Tuning an antibody against a RING-type domain protein

The target is a small RING-type domain-containing protein from Bacteroidota. Its binding site combines strands rich in tryptophan and other hydrophobic residues with loops that offer a histidine and exposed glycine backbone.

Target sequence: MAEVRIACPKCDWEPDGKPYWSCTCGHVWNTFDTGGRCPACKKQWEWTQCVVHAGGCLAMSPHLDWYRGLDEWLEEEISKIEVIVETS

The starting antibody Fv: VH: EVQLLESGGGLVQPGGSLRLSCAASGFTFSSSVMGWVRQAPGKGLEWVSSILDSNGYTYYADSVKGRFTISRDNSKNTLYLQMNSLRAEDTAVYYCAKLKVRYGSVYVDYWGQGTLVTVSS VL: DIQMTQSPSSLSASVGDRVTITCRASQYIHIFINWYQQKPGKAPKLLIYSADTLQSGVPSRFSGSGSGTDFTLTISSLQPEDFATYYCQQVVNPPFTFGQGTKVEIK

Predicted starting complex, target first:
Amino acid sequence: MAEVRIACPKCDWEPDGKPYWSCTCGHVWNTFDTGGRCPACKKQWEWTQCVVHAGGCLAMSPHLDWYRGLDEWLEEEISKIEVIVETS
Amino acid sequence: EVQLLESGGGLVQPGGSLRLSCAASGFTFSSSVMGWVRQAPGKGLEWVSSILDSNGYTYYADSVKGRFTISRDNSKNTLYLQMNSLRAEDTAVYYCAKLKVRYGSVYVDYWGQGTLVTVSS
Amino acid sequence: DIQMTQSPSSLSASVGDRVTITCRASQYIHIFINWYQQKPGKAPKLLIYSADTLQSGVPSRFSGSGSGTDFTLTISSLQPEDFATYYCQQVVNPPFTFGQGTKVEIK
């Protein structure tokens, strides 16, 4: 079964649950708790910076690229829907 | 007050080696991302190398990869650039750079005065 | 590697002119671009980061715009102290490449 893992797409650094990311509104949070949306002002952050001071790197990457195995997981979920349609 | 003081530049023949040093003060060196930027006489800026603070990973421009080695000694607050197999196109002023890493941005916030490296046959 | 191409390479302008310098990235960099000013014999100085955010102490006649691959630095009314060379830099991913520079000269 495919699973989604959260890691930097450039250096494979894995978030440790701490709130490293800040919004332009000043709110600081763990962006992976919300899929990139600031919970205070609702701004959607489509790019996520890796955390160099916590052992990551300097890269900026699309937020969705952090979800490793996402395409495989989505393909499995879609194939379940296709099987149901064919058998009904 | 942040100070970055480069040394070790000079005249060297092609194929030779030099080691640049950057003495740092006025900030917590061990928690700062550092790098080198060079500028050939009358030419533009070229990013050369960076070294990360927490894991020590290094990055190099393709033009110097395999010939240059960036390193740091946190006990001496000193950044180094070992330059081997030097070529005429390596002739430049070499700036020590302190990078500022903020969420959503990375930039050089402090530069040294530069040290001139001349590679002449 | 991401290539940064500035245009023009140089320009001449009079005090009071509006000056526009462009920078194009070889691949999508969103807003992750810096602009620097460098005067002869001096180290560069940061003007703008994140495409449009002025660094503290930078005069408001400087502005930045753009996203994706096309970016612009604008000086709304050129002053004598603005004659310098300007560089863009991408900071999406190392190597953090610079544009080749744009020299702004007084006419």
């Amino acid at each position: 079964m495919a699973e989604v893992r959260i890691a930097c797409p450039k250096c494979d650094w894995e978030p440790d649950g701490k709130p490293y990311w800040s919004c332009t509104c000043g709110h600081v949070w763990n962006t992976f708790d919300t899929g990139g949306r600031c919970p205070a002002c609702k701004k959607q952050w489509e790019w996520t910076q890796c955390v160099v001071h916590a052992g990551g790197c300097l890269a900026m990457s699309p937020h969705l690229d952090w979800y490793r195995g996402l395409d495989e997981w989505l393909e499995e979920e879609i194939s379940k829907i296709e099987v149901i349609v064919e058998t009904s | 007050e942040v100070q970055l003081l480069e040394s070790g530049g000079g005249l060297v023949q092609p194929g030779g080696s030099l080691r640049l040093s950057c003495a740092a003060s006025g900030f917590t060196f061990s928690s700062s991302v550092m790098g080198w930027v060079r500028q050939a006489p009358g030419k533009g800026l070229e990013w050369v190398s960076s070294i990360l603070d927490s894991n020590g990973y290094t990055y190099y421009a393709d033009s110097v990869k395999g010939r240059f080695t960036i390193s740091r000694d946190n006990s001496k607050n000193t950044l180094y650039l070992q330059m081997n197999s030097l070529r005429a196109e390596d002739t430049a002023v070499y700036y020590c750079a302190k990078l500022k890493v903020r969420y959503g941005s990375v930039y050089v916030d402090y530069w040294g005065q530069g040290t001139l490296v001349t590679v002449s046959s | 590697d991401i290539q940064m191409t500035q245009s023009p390479s140089s320009l001449s302008a009079s005090v009071g002119d509006r000056v526009t310098i462009t920078c194009r990235a070889s691949q999508y960099i969103h807003i992750f671009i810096n602009w620097y000013q460098q005067k002869p014999g001096k180290a560069p100085k940061l003007l703008i980061y994140s495409a449009d955010t002025l660094q503290s102490g930078v005069p408001s006649r400087f502005s930045g715009s753009g996203s994706g691959t096309d970016f612009t630095l604008t000086i709304s009314s050129l002053q004598p102290e603005d004659f310098a060379t300007y560089y863009c830099q991408q900071v999406v991913n190392p190597p953090f490449t610079f544009g080749q520079g744009t020299k702004v000269e007084i006419k």

Antibody residues carry HC or LC, for heavy or light chain, and all others belong to the target. Numbering is sequential along each chain. Every structure and binding effect here is calculated, with nothing measured.

At the start, the second HC binding loop meets the target's Val52 to Gly55 stretch, the third reaches Trp21, Ser22, Trp45 and Gln49, and LC covers Trp47, Leu58 and Met60. Each variant is built on, and compared with, the best design so far, the incumbent.

The first variant puts aspartate in place of both HC Asn55 and HC Ser105, and threonine in place of LC Pro94. It is predicted to be severely damaging. No reliable complex emerges, so the new contacts are unknown. HC Asn55 originally hydrogen-bonds to the Gly55 backbone, and aspartate lacks its amide donor, one possible cause among several.

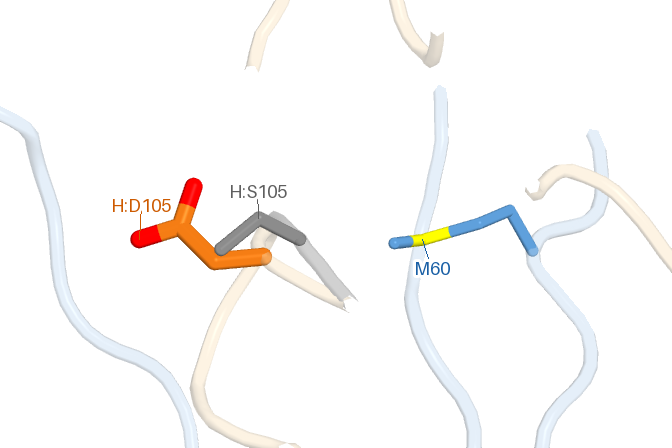
Aspartate in place of HC Ser105 near Met60, with the old side chain gray, the new one orange and target residues blue. Throughout, dashed lines are the polar contacts of just the one model drawn; some don't hold up in repeat predictions, and the text doesn't count them.

Threonine in place of HC Ser54, tryptophan in place of HC Asn55 and glutamine in place of HC Arg102 are predicted to weaken binding greatly. The tryptophan lies against Ala54 and Gly55, but the hydrogen bonds from HC 54 and 55 to the target loop disappear, as do the third HC loop's backbone bonds to Gln49. Added bulk seems a poor exchange for these polar anchors.

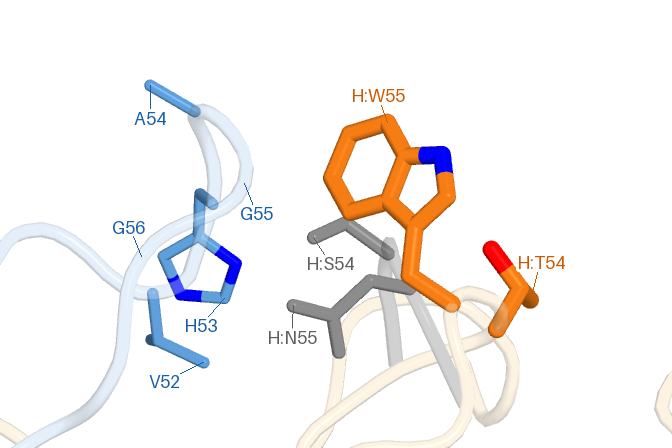
Tryptophan in place of HC Asn55 and threonine in place of HC Ser54, beside target Val52 to Gly56.

Next come isoleucine in place of HC Val33, glycine in place of HC Ser54 and proline in place of LC Phe96, computed to be highly unfavorable. The isoleucine keeps Val52 but trades Leu58 for His53, and the proline also lets go of Leu58. Glycine has no side chain to bond with Gly55. Uncovering the hydrophobic Leu58 plausibly contributes to the loss.

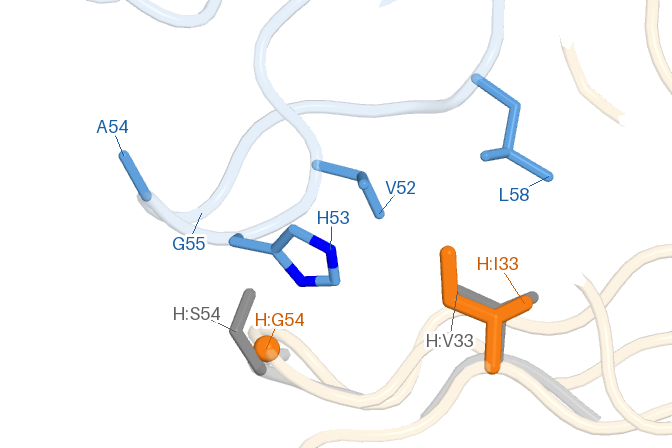
Isoleucine in place of HC Val33 and glycine in place of HC Ser54, with target Val52 to Gly55 and Leu58.

Phenylalanine in place of HC Asp53, with lysine in place of HC Ser54, is predicted to be tolerated, changing little. Hydrogen bonds to His53 and Gly55 go, but the ring rests on Val52 and His53 and the lysine on Gly55. Packing can apparently stand in for polar contacts here. The starting design remains the incumbent.

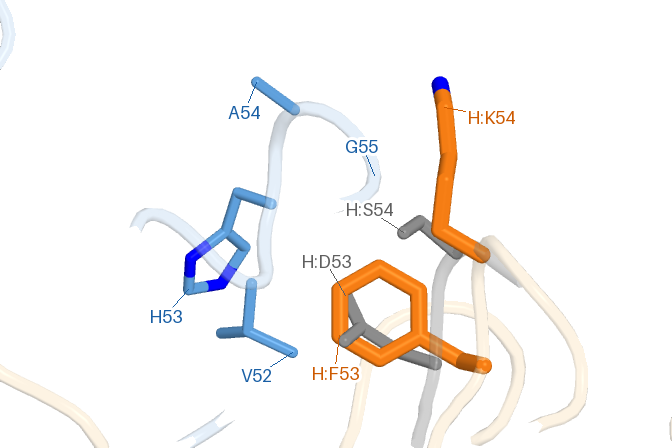
Phenylalanine in place of HC Asp53 and lysine in place of HC Ser54, facing target Val52 to Gly55.

Valine in place of HC Ser105 and aspartate in place of LC Tyr28 are predicted to weaken binding. The valine's backbone gains a bond to Gln49 while that of HC Arg102 loses one. The tyrosine packed against Trp47, which aspartate only grazes, and a small charged group is probably a poor partner for that broad ring.

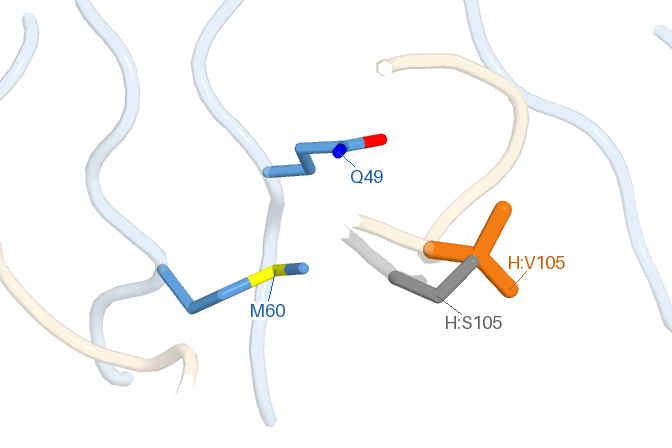
Valine in place of HC Ser105, near target Gln49 and Met60.

With arginine in place of HC Ser54, tryptophan in place of HC Tyr103 and leucine in place of LC Phe32, the result is computed to be very unfavorable. The leucine still reaches Trp47 and Met60. The tryptophan, however, leaves the tyrosine's berth among Trp21, Ser22, Trp45 and Gln49 for Tyr20, perhaps because it is too large. The arginine only skims the target loop, and both HC 54 and 55 lose their bonds to Gly55.

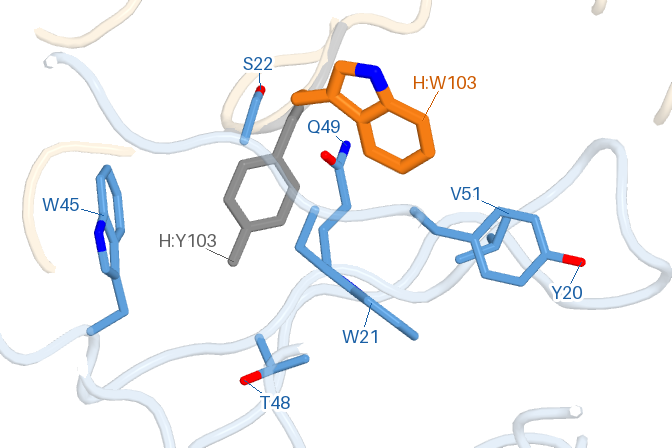
Tryptophan in place of HC Tyr103, with target Tyr20, Trp21, Ser22, Trp45, Thr48, Gln49 and Val51.

Serine in place of HC Leu52, arginine in place of HC Tyr57 and asparagine in place of HC Tyr103 are predicted to be advantageous, and this variant becomes the incumbent. The asparagine gives up broad aromatic packing for a hydrogen bond to Ser22. The arginine brushes Cys11 and Gly55 to Cys57, where tyrosine made no lasting contact. Serine loses the leucine's hold on Val52 and Leu58, but HC Tyr59 and HC Val101 now engage Leu58, possibly compensating. No single mutation can be credited.

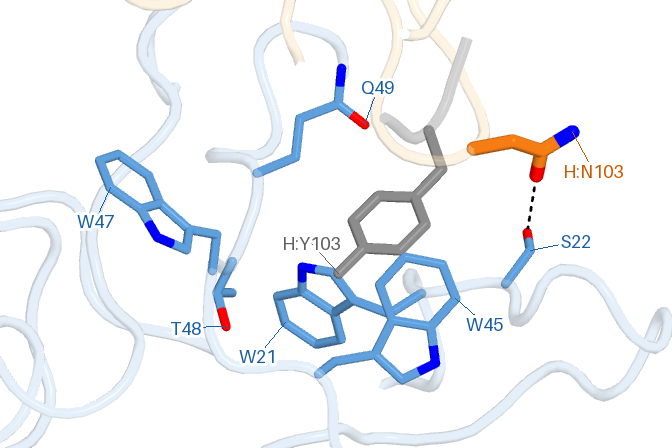
Asparagine in place of HC Tyr103, with target Trp21, Ser22, Trp45 and Trp47 to Gln49.

Lysine in place of HC Arg102, glutamate in place of LC Val92 and aspartate in place of LC Asn93 are predicted to be severely damaging, leaving no trustworthy model of the complex. In the incumbent, LC Val92 packs against Trp47 and Met60 and pairs backbones with Met60, while LC Asn93 lies on Ala59. Bringing acids onto this oily surface may be costly.

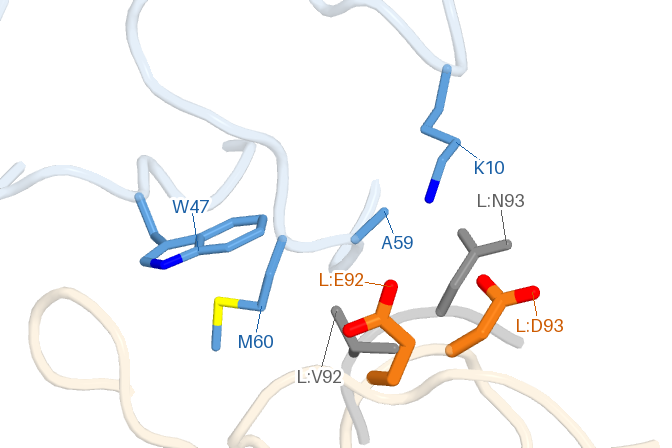
Glutamate in place of LC Val92 and aspartate in place of LC Asn93, with target Lys10, Trp47, Ala59 and Met60.

Aspartate in place of HC Ser52 and phenylalanine in place of HC Arg57 are computed to be unfavorable. The aspartate makes more contact than serine, but with Val52 and Leu58, which offer nothing to offset its charge. Phenylalanine only grazes Cys11 and Cys57, and HC Tyr59 loses Leu58. The lesson may be that extra contact needs matching chemistry.

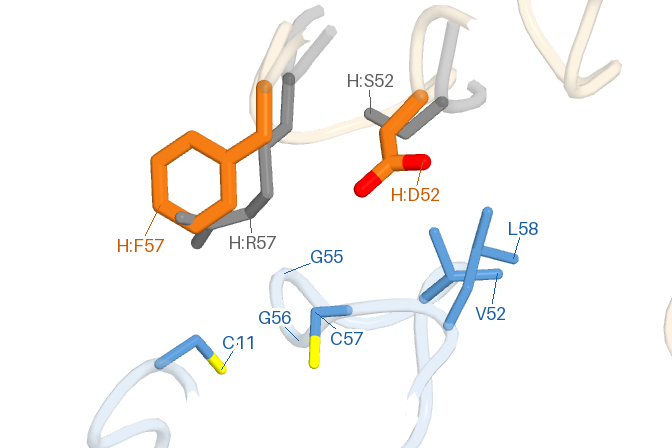
Aspartate in place of HC Ser52 and phenylalanine in place of HC Arg57, with target Cys11, Val52 and Gly55 to Leu58.

Glycine in place of HC Val101, asparagine in place of HC Gly104 and leucine in place of LC Phe32 are predicted to weaken binding sharply. No dependable binding arrangement is found. Glycine removes a side chain that covered Val52 and Leu58, and the other mutations disturb positions touching Gln49, Trp47 and Met60, so the cause stays open.

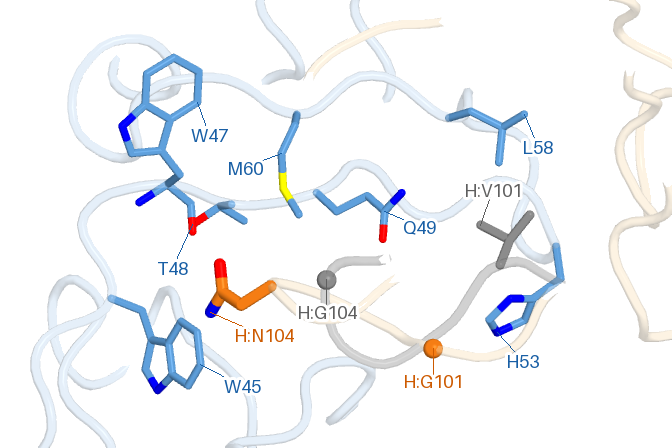
Glycine in place of HC Val101 and asparagine in place of HC Gly104, with target Trp45, Trp47 to Gln49, His53, Leu58 and Met60.

A variant with asparagine in place of HC Asp53, aspartate in place of LC Asn93 and leucine in place of LC Phe96 is predicted to be damaging. The new aspartate forms a salt bridge with Lys10, and HC Arg57 gains bonds to the glycine backbone. These apparently fail to repay the lost hydrogen bond from HC 53 to His53 and the lost packing of LC 96 on Leu58.

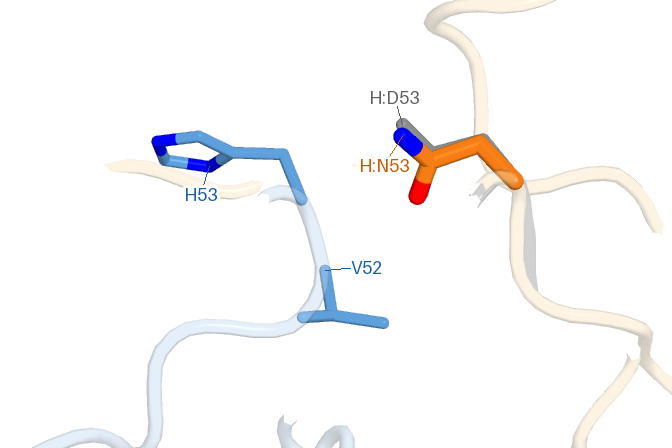
Asparagine in place of HC Asp53, beside target Val52 and His53.

Leucine in place of HC Gly104, isoleucine in place of HC Ser105 and asparagine in place of LC Pro94 are predicted to strengthen binding, giving a new incumbent. The leucine keeps glycine's backbone bond to Gln49 and adds packing against Trp45, Trp47, Thr48, Gln49 and Met60. Filling this largely hydrophobic space is the likeliest explanation, since the other new residues touch the target only lightly. HC Arg57 also settles against Cys11 and bonds to Gly55 and Gly56, so the leucine's share is uncertain.

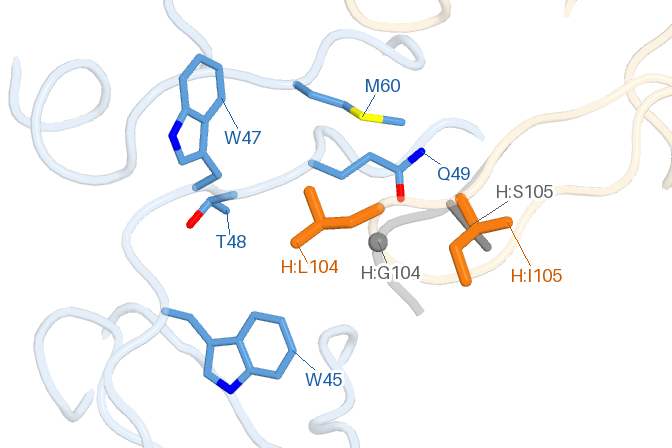
Leucine in place of HC Gly104 and isoleucine in place of HC Ser105, with target Trp45, Trp47 to Gln49 and Met60.

Leucine in place of HC Ser52, a reversion, and valine in place of HC Ser54 are computed to be favorable and are carried forward. The leucine packs on Val52 and Cys57, suggesting the earlier serine was a passenger in its variant. Valine exchanges hydrogen bonds for packing on His53 and Gly55. HC Arg57 loses its bonds to the glycines, but HC Asn55 gains one to Gly56, and HC Val106 picks up Leu58.

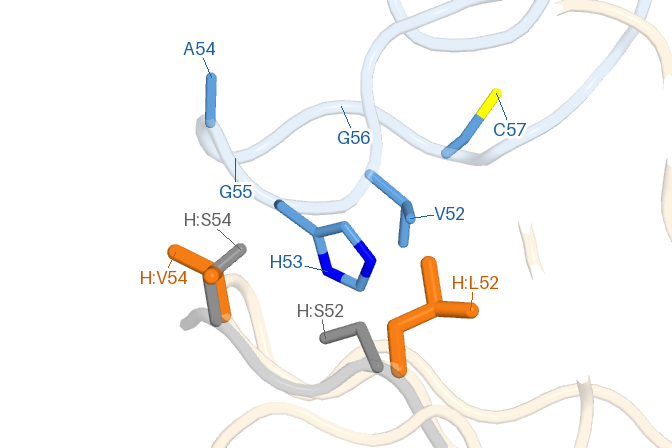
Leucine in place of HC Ser52 and valine in place of HC Ser54, along target Val52 to Cys57.

Histidine in place of HC Asn55, tryptophan in place of HC Leu104 and leucine in place of HC Ile105 are predicted to weaken binding. Histidine still touches Gly55 but makes none of asparagine's hydrogen bonds. Tryptophan keeps the Gln49 backbone bond and Trp45, yet turns toward Thr24 and abandons Trp47, Thr48 and Met60, as if too big for the space. HC Leu105 has no stable contact.

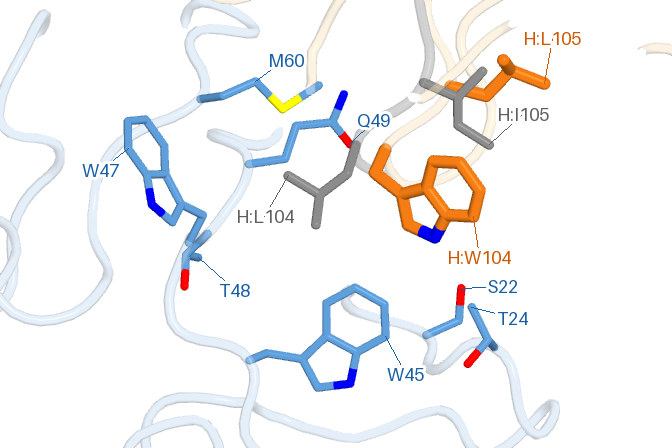
Tryptophan in place of HC Leu104 and leucine in place of HC Ile105, with target Ser22, Thr24, Trp45, Trp47 to Gln49 and Met60.

Tyrosine in place of HC Asn55, lysine in place of HC Val101 and threonine in place of HC Leu104 are computed to be strongly unfavorable. Tyrosine lies on Ala54 and Gly55 without hydrogen bonding, and lysine brings a charge near Leu58. Of the leucine's partners, threonine retains only Met60, suggesting it is too short and polar.

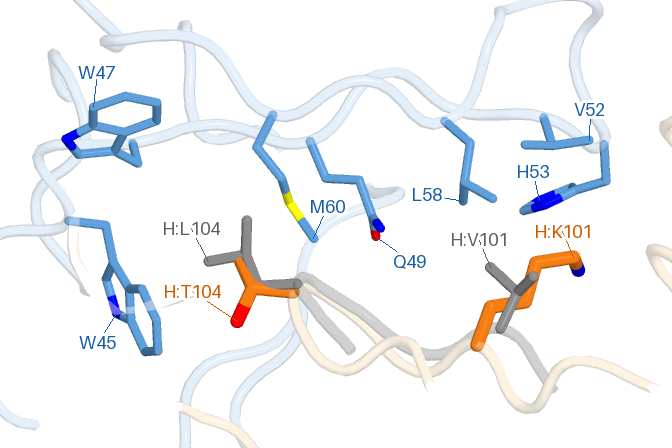
Threonine in place of HC Leu104 and lysine in place of HC Val101, with target Trp45, Trp47, Gln49, Val52, His53, Leu58 and Met60.

The best design is therefore the incumbent with HC Val54, Arg57, Asn103, Leu104 and Ile105 and LC Asn94, and with HC Leu52 restored. It is predicted to bind far better than the start, through a confidently modelled interface.

Its sequence: VH: EVQLLESGGGLVQPGGSLRLSCAASGFTFSSSVMGWVRQAPGKGLEWVSSILDVNGRTYYADSVKGRFTISRDNSKNTLYLQMNSLRAEDTAVYYCAKLKVRNLIVYVDYWGQGTLVTVSS VL: DIQMTQSPSSLSASVGDRVTITCRASQYIHIFINWYQQKPGKAPKLLIYSADTLQSGVPSRFSGSGSGTDFTLTISSLQPEDFATYYCQQVVNNPFTFGQGTKVEIK

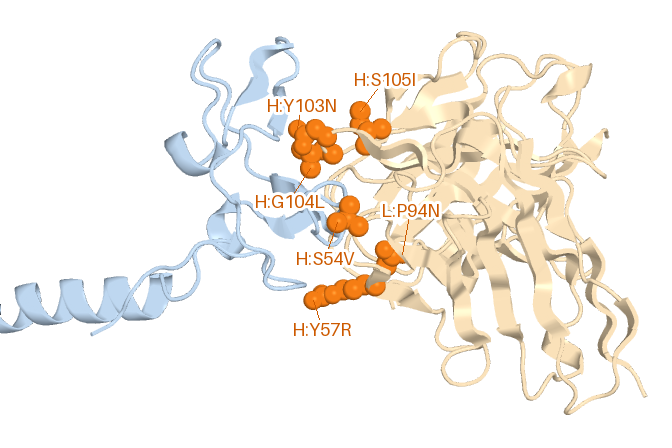
The final complex, with the target pale blue, the antibody pale orange and side chains that differ from the start as orange spheres.

The predictions favor hydrophobic cover for the target's Trp45, Trp47, Leu58 and Met60. That means a mid-sized leucine at HC 104 with its backbone bonded to Gln49, aromatics at LC 28, 30, 32 and 96, and valines at HC 101, HC 106 and LC 92, the last pairing backbones with Met60. Along the target's Val52 to Cys57 loop, they favor aliphatic packing from HC 33, 52 and 54, with aspartate at HC 53 bonding to His53 and asparagine at HC 55 bonding to the glycine backbone. Arginine at HC 57 rests on Cys11, and a compact asparagine at HC 103 meets Trp21 and Ser22.

The computed results argue against acids facing the hydrophobic patches, tryptophan at HC 103 or 104, and replacing HC Asn55, LC Phe32 or LC Phe96. Because every variant combines mutations, these remain inferences about individual positions.